Design review of a minibinder against archease

The starting design was a 69-residue minibinder that laid two helices against the protein archease from the TACK group of archaea.

Target sequence: MVSMTGGYRFLPHTADIKVEAWGSDLEEAFKYAGIAFSDIIVDVSKVKKKLSREFDADGGDIQELLYNFIERLILFVDLENIIFSDFNIDMKKASTYILNCTAYGDYIDPDIHGYKTLVKAITYHEMEIIEMPEKILIRYVVDI

Starting binder: QLSISLEQLLAALARHEEHFEYLLENGPPRLSREQLAEHYESSVRRVVRIYLENQARQRRRERRRRRRQ

A model of the two together, with the target as the first chain:
Amino acid sequence: MVSMTGGYRFLPHTADIKVEAWGSDLEEAFKYAGIAFSDIIVDVSKVKKKLSREFDADGGDIQELLYNFIERLILFVDLENIIFSDFNIDMKKASTYILNCTAYGDYIDPDIHGYKTLVKAITYHEMEIIEMPEKILIRYVVDI
Amino acid sequence: QLSISLEQLLAALARHEEHFEYLLENGPPRLSREQLAEHYESSVRRVVRIYLENQARQRRRERRRRRRQ
Repeated sequence: MVSMTGGYRFLPHTADIKVEAWGSDLEEAFKYAGIAFSDIIVDVSKVKKKLSREFDADGGDIQELLYNFIERLILFVDLENIIFSDFNIDMKKASTYILNCTAYGDYIDPDIHGYKTLVKAITYHEMEIIEMPEKILIRYVVDI
Repeated sequence: QLSISLEQLLAALARHEEHFEYLLENGPPRLSREQLAEHYESSVRRVVRIYLENQARQRRRERRRRRRQ
């Protein structure tokens, strides 16, 4: 059994939803940030891996990369009605930070997936990327 | 960067209406009807904006191609 080194939880917030996600490296932390995003919208445990999508994102720093990564997920929901339960992420730094992703999920069916809410946007407000010796911690807020 | 057709736009709008109605009946109690309507409106505006931006890009590309010919 491969032990889970990453995860996520929701932190208290008065009006919006705040995510805390972590992993042993940036790719794993971003993976759980993406899974947490899906769990805002549906019960992510009900989302089977019936389809996949490949996409990339970039940013001048890691916060911008995170913003653009989650924004792309918002667009998959809004434009294609697709929600993801798993991610395979490769990250590199060239002139900018670049993320290449294969994401796995399904078309949203409210009765199967338990549709919870809509997400309007990710914000930079209260966004944090914290590097520790054996852990990367991500916090972000979405407007609902 | 994203491109959608008119058919995709119309399908997305219909899905947003279905999801809005679902949440009115089944959504968490912390979201008021007014908040859900605002979210629905925001999502609709985003989808329409993407469609219109793609149409504008296509018109610019067609003008450039015609000038070269």

All structures and binding outcomes here were computed, so they are plausible estimates rather than measurements.

The binder's N-terminal loop and both helices gathered around target L75, D78 and L79. The end of helix 1 lay along the target loop from Y115 to L118, while helix 2 met target K120. Below, residues belong to the binder unless marked as the target's. Each variant was made from the baseline, the best design up to that point.

Q1I replaced an N-terminal glutamine that only grazed target D56. Predicted binding resembled that of the baseline, and the swap was dropped. I1 packed against target L75, F76, L79 and E80, but L2 lost its contacts, suggesting that one hydrophobic residue had merely displaced another.

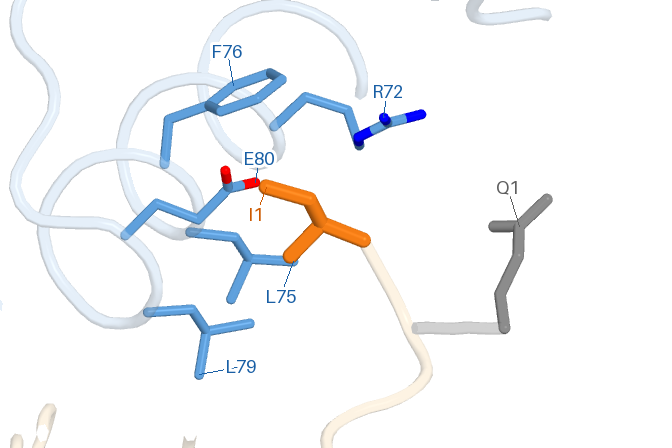
Q1I near target R72, L75, F76, L79 and E80, with the old side chain overlaid in gray, the new one orange and target residues blue. Here and below, any dashes link polar atoms that lie close in one sampled model; the text goes by what most predictions agree on, which may be fewer bonds.

Y40F removed the hydroxyl from a helix 2 tyrosine that brushed target L118. This variant matched the baseline in modelled binding and was not kept. F40 was just as peripheral, so the hydroxyl probably mattered little.

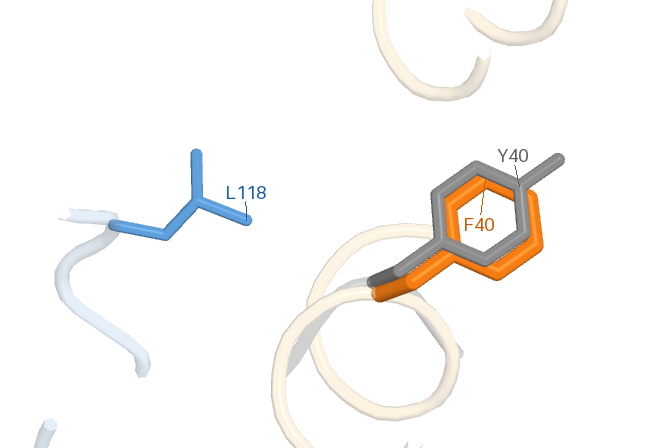
Y40F beside target L118.

Q1M, Y22K and L31Y came together. Q1 had grazed target D56, Y22 in helix 1 had rested on target P110 and Y115, and L31 in the connecting loop on target I144. I'd call the set neutral for predicted binding, and the baseline stood. M1 skimmed target D58 and K22 found no steady partner, while Y31 met target T117 and L118, hydrogen bonding to the latter's backbone. Gains and losses may have cancelled.

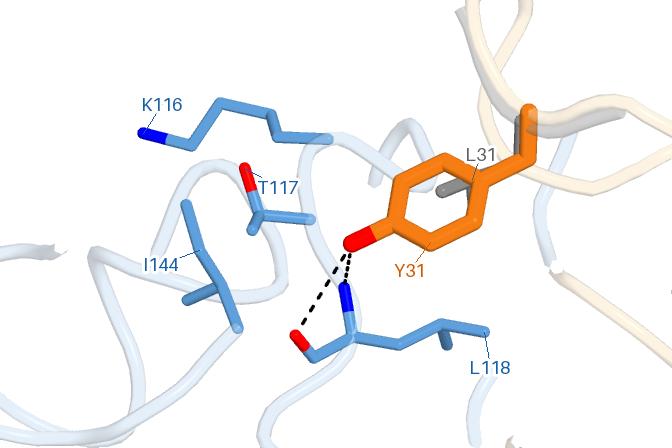
L31Y with target K116, T117, L118 and I144.

L2M, I4T and S43E altered two N-terminal loop residues and one in helix 2. L2 had covered target R72, L75 and L79, I4 had touched target L79, and S43 had just reached target D78. Predicted binding deteriorated, and the swaps were discarded. The binder could not be placed reliably, so no contacts explain the loss.

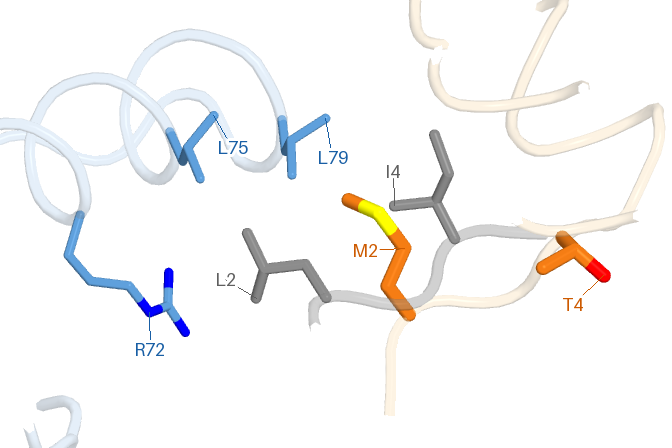
L2M and I4T, overlaid on the earlier pose near target R72, L75 and L79.

V47F enlarged a helix 2 residue lying against target D78 and L79. In the model, it left binding no better or worse, and valine stayed. The ring kept the same partners while H16 lost its hold on target D78, so the bulk apparently bought nothing.

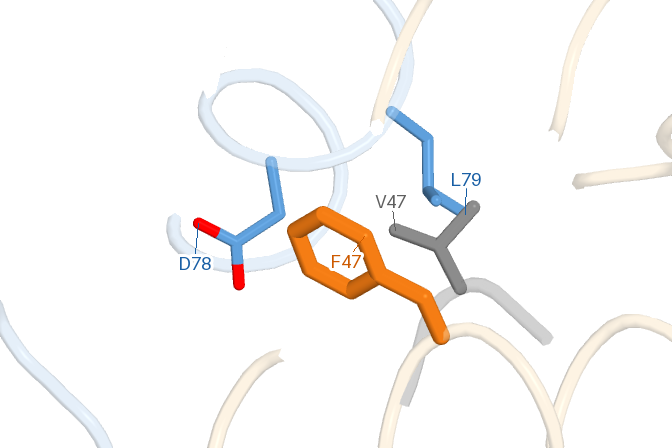
V47F beside target D78 and L79.

I4E put a charge in the N-terminal loop, where isoleucine had leaned on target L79. Predicted binding far surpassed that of the baseline, and the swap was carried forward. E4 made no steady contact, but the pose shifted. H16 now packed against target L79, and H19 against target D78 and N81, while R15 and H16 gave up hydrogen bonds to the target backbone. Glutamate, which prefers water to a hydrophobic surface, may have released the loop and let helix 1 settle differently.

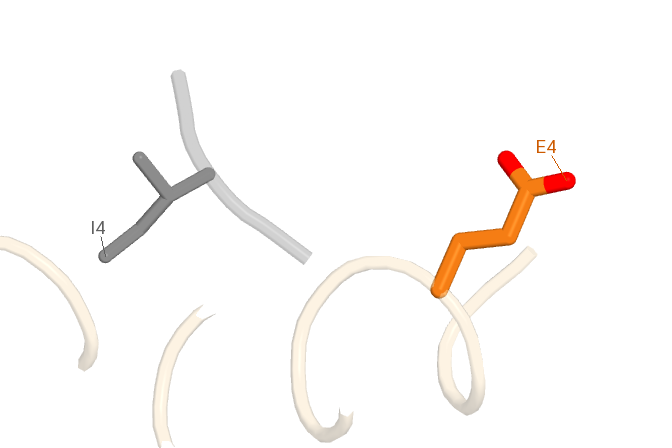
I4E, with the old binder overlaid on the new pose.

R33P changed a residue early in helix 2 that had no stable target contact. The variant underperformed the new baseline in computed binding and was dropped. Proline found no partner either, leaving the result unexplained by contacts.

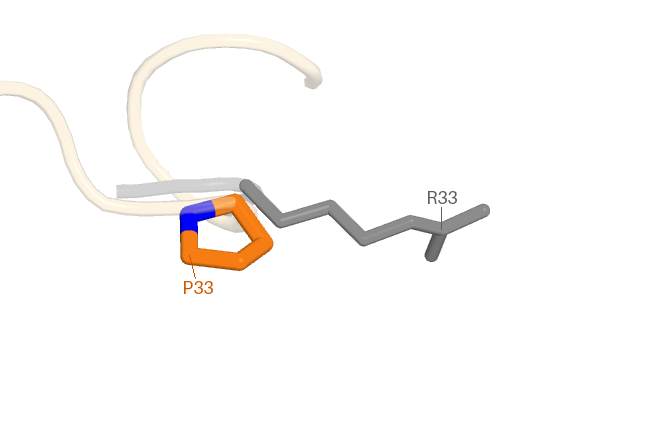
R33P in the binder.

L23F, E34A and S42A were combined. L23 in helix 1 had rested on target Y115, while E34 and S42 in helix 2 had grazed target P12 and K120, respectively. I'd call the set a loss for predicted binding, and it was not kept. F23 reached target L118 as well as Y115, A34 had no steady contact, and A42 packed against target K120. The added packing did not explain the decline, and no single swap could be blamed.

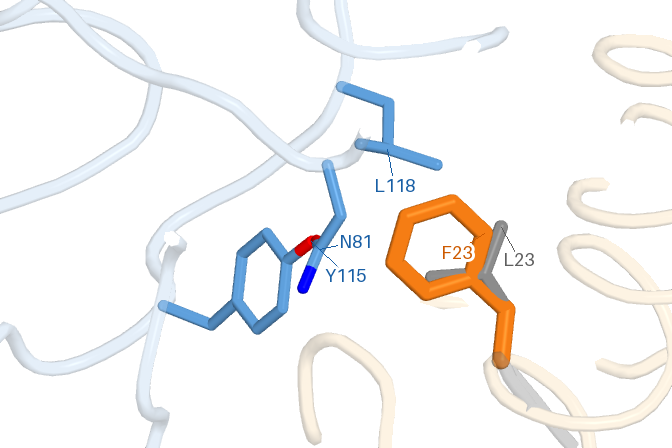
L23F with target N81, Y115 and L118.

R30G removed a connecting-loop side chain with no lasting target contact. Predicted binding persisted about unchanged, and arginine stayed. Glycine was equally unengaged, consistent with a position outside the interface.

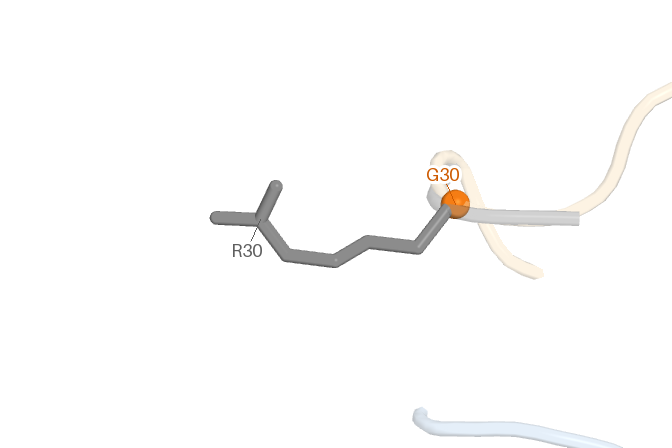
R30G in the binder.

H16L, S42A and E62R followed. H16 in helix 1 had lain against target L79, S42 had brushed target K120, and E62, far along helix 2, had no steady partner. In the model, these swaps left the binder far better at binding, and all three entered the baseline. L16 packed against target D78 and L79, and A42 against target K120, while R62 stayed free. F20 gained contact with target D78, and R46 with target I74. H39 traded its hydrogen bond to target D78 for one to the backbone of target L118. Leucine plausibly suited the hydrophobic surface of target L79, though no swap was tested alone.

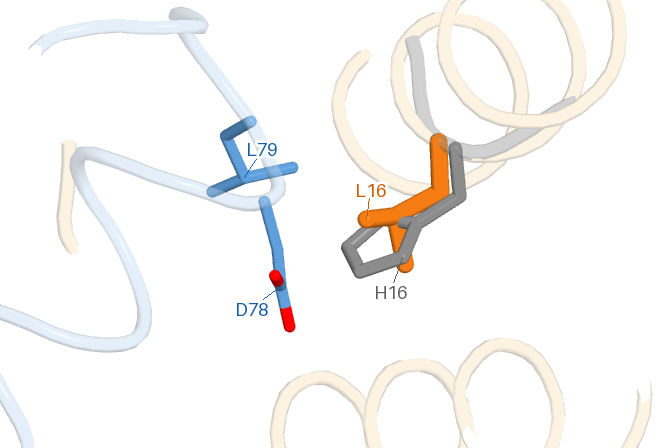
H16L beside target D78 and L79.

L23F was then tried alone, replacing the leucine on target Y115. Predicted binding trailed far behind the baseline, so leucine stayed. F23 added target L118, but F20 left target D78 and I50 left target L75. H39 lost its bond to the target L118 backbone, turning to target D78 and V119. The larger ring probably disturbed the seating of both helices.

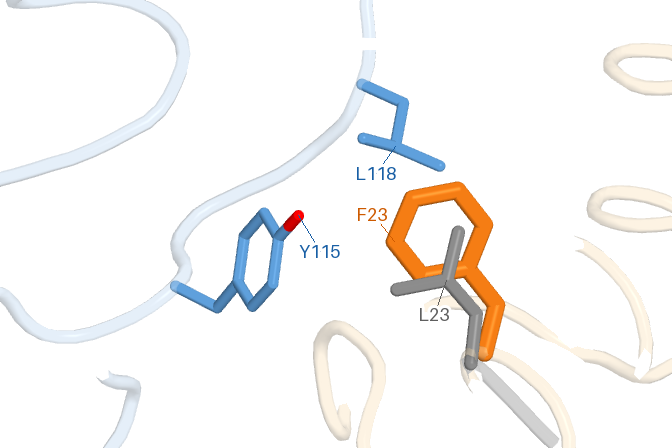
L23F beside target Y115 and L118.

L23F, R33P and E34A changed that same contact with target Y115, plus two unengaged helix 2 residues. The variant greatly underperformed the baseline in modelled binding and was discarded. P33 and A34 stayed unengaged, F23 again reached target L118, and F20, H39 and I50 suffered the same losses. L23F alone could have accounted for this.

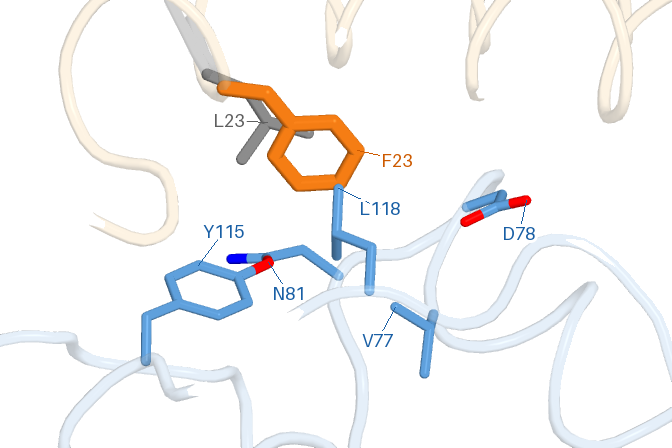
L23F among target V77, D78, N81, Y115 and L118.

V47F was retried on this baseline, where valine touched target L79. I'd call it a heavy loss for predicted binding, and it was dropped. F47 kept that contact, but H19 lost its hydrogen bond to target N81, F20 left target D78, and H39 switched from target L118 back to D78. Bulk tolerated in the starting pose apparently did not fit this one.

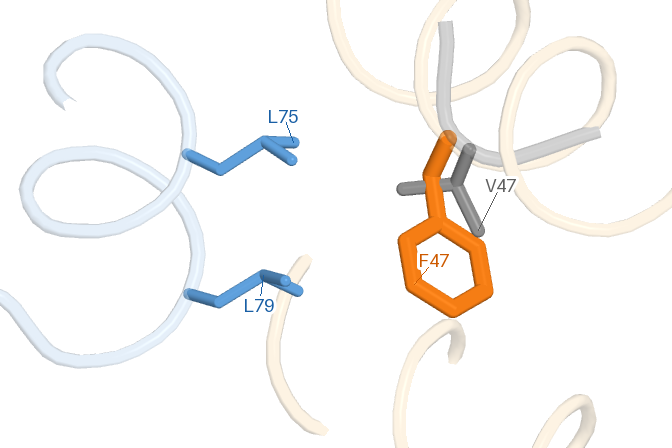
V47F beside target L75 and L79.

L2P, L23F and E38D replaced leucines on target R72 and Y115, and a helix 2 glutamate salt-bridged to target K120. Predicted binding deteriorated sharply, and the baseline stood. P2 had no steady contact, F23 added target L118, and D38 hardly reached target K120. The F20 and H39 losses recurred. Aspartate was probably too short for the bridge, but its cost could not be separated from the other swaps.

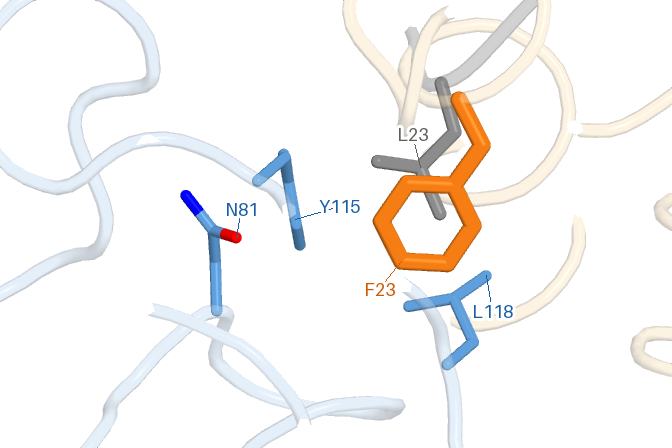
L23F near target N81, Y115 and L118.

L16F enlarged the helix 1 leucine on target D78 and L79. In the model, it left the binder far worse at binding and was rejected. F16 kept both partners, yet F20 left target D78 and H39 again bonded there instead of to target L118. The site seemed to suit leucine's size and shape better than a rigid ring.

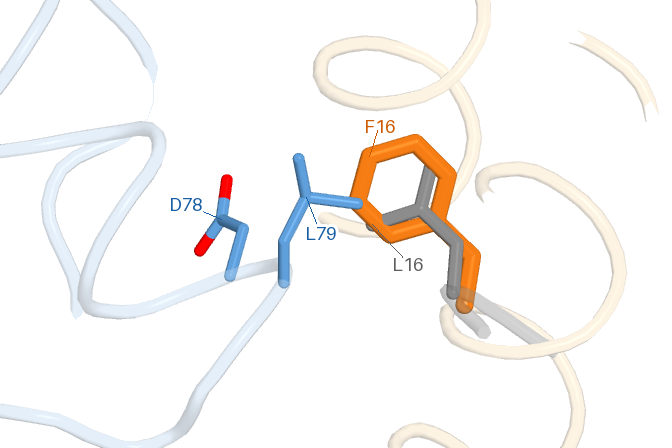
L16F beside target D78 and L79.

Y22W, L23F and E38D changed a glancing contact with target P110, the packing against target Y115 and the bridge to target K120, respectively. Predicted binding fell far short of the baseline, and none was kept. W22 spread over target N81, P110 and Y115, and F23 added target L118. However, the bridge was gone and the F20, H39 and I50 losses returned. Extra packing at the edge apparently could not make up for them.

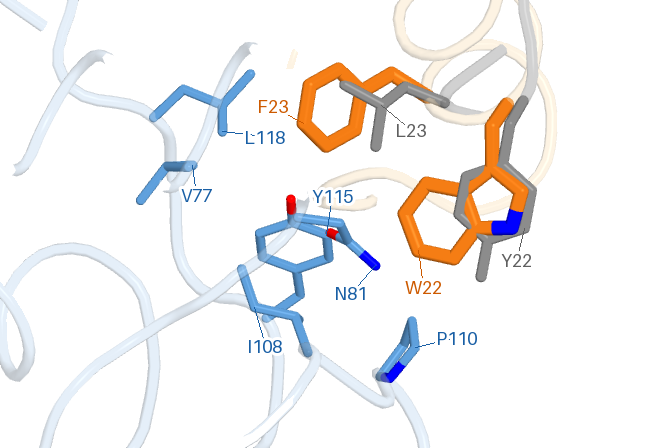
Y22W and L23F with target N81, P110, Y115 and L118.

L2P, P29G and E38D altered the leucine on target R72, a loop proline grazing target Y115 and the glutamate paired with target K120. The variant underperformed the baseline in computed binding and was dropped. P2 only skimmed target R72 and L75, G29 had no steady partner, and D38 scarcely met target K120. The lost salt bridge was a plausible contributor, though never isolated.

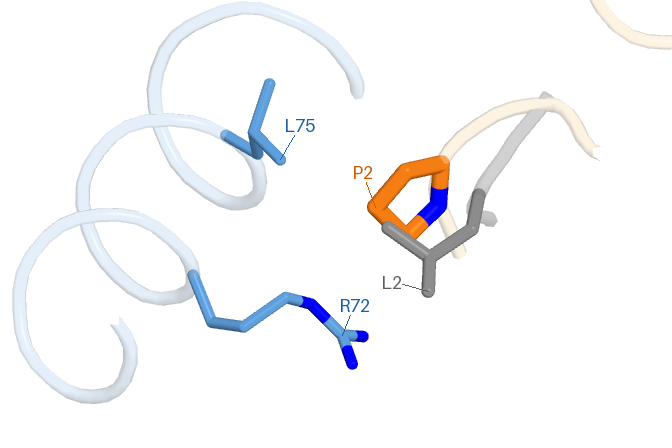
L2P near target R72 and L75.

The best design carried I4E, H16L, S42A and E62R. It had a confidently modelled interface and was predicted to bind far better than the start.

Final binder: QLSESLEQLLAALARLEEHFEYLLENGPPRLSREQLAEHYEASVRRVVRIYLENQARQRRRRRRRRRRQ

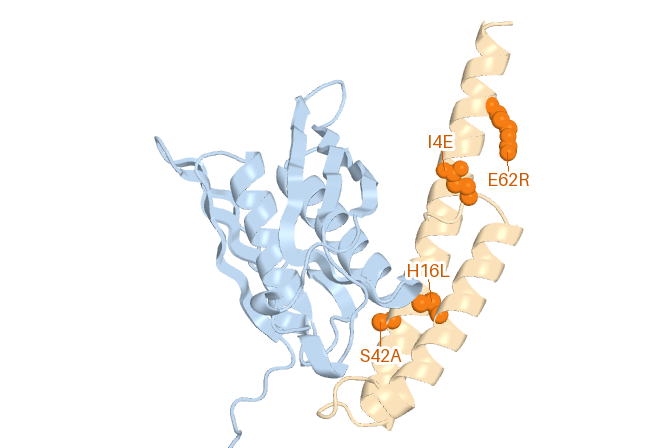
The final complex, with the target pale blue, the binder pale orange and side chains changed from the start as orange spheres.

The predictions favored compact hydrophobic side chains over the target's helical patch, with L16 and V47 on target L79 and I50 on target L75. Beside them, F20 packed against target D78, S43 hydrogen bonded to it, and H19 bonded to its backbone and to target N81. Along the target's Y115 to L118 loop, L23, P28 and L31 supplied nonpolar packing, and H39 bonded to the target backbone. Long charged side chains completed the interface, with R46 and R49 pairing with target E71, and E38 with target K120, against which the small A42 also packed.

The predictions also favored glutamate over isoleucine at position 4. They argued against phenylalanine at 16, 23 or 47 in the final pose, against proline at 33 and, less certainly, against shortening E38. Every large predicted loss broke both the F20 contact with target D78 and the H39 bond to target L118, so preserving those looked more valuable than adding bulk.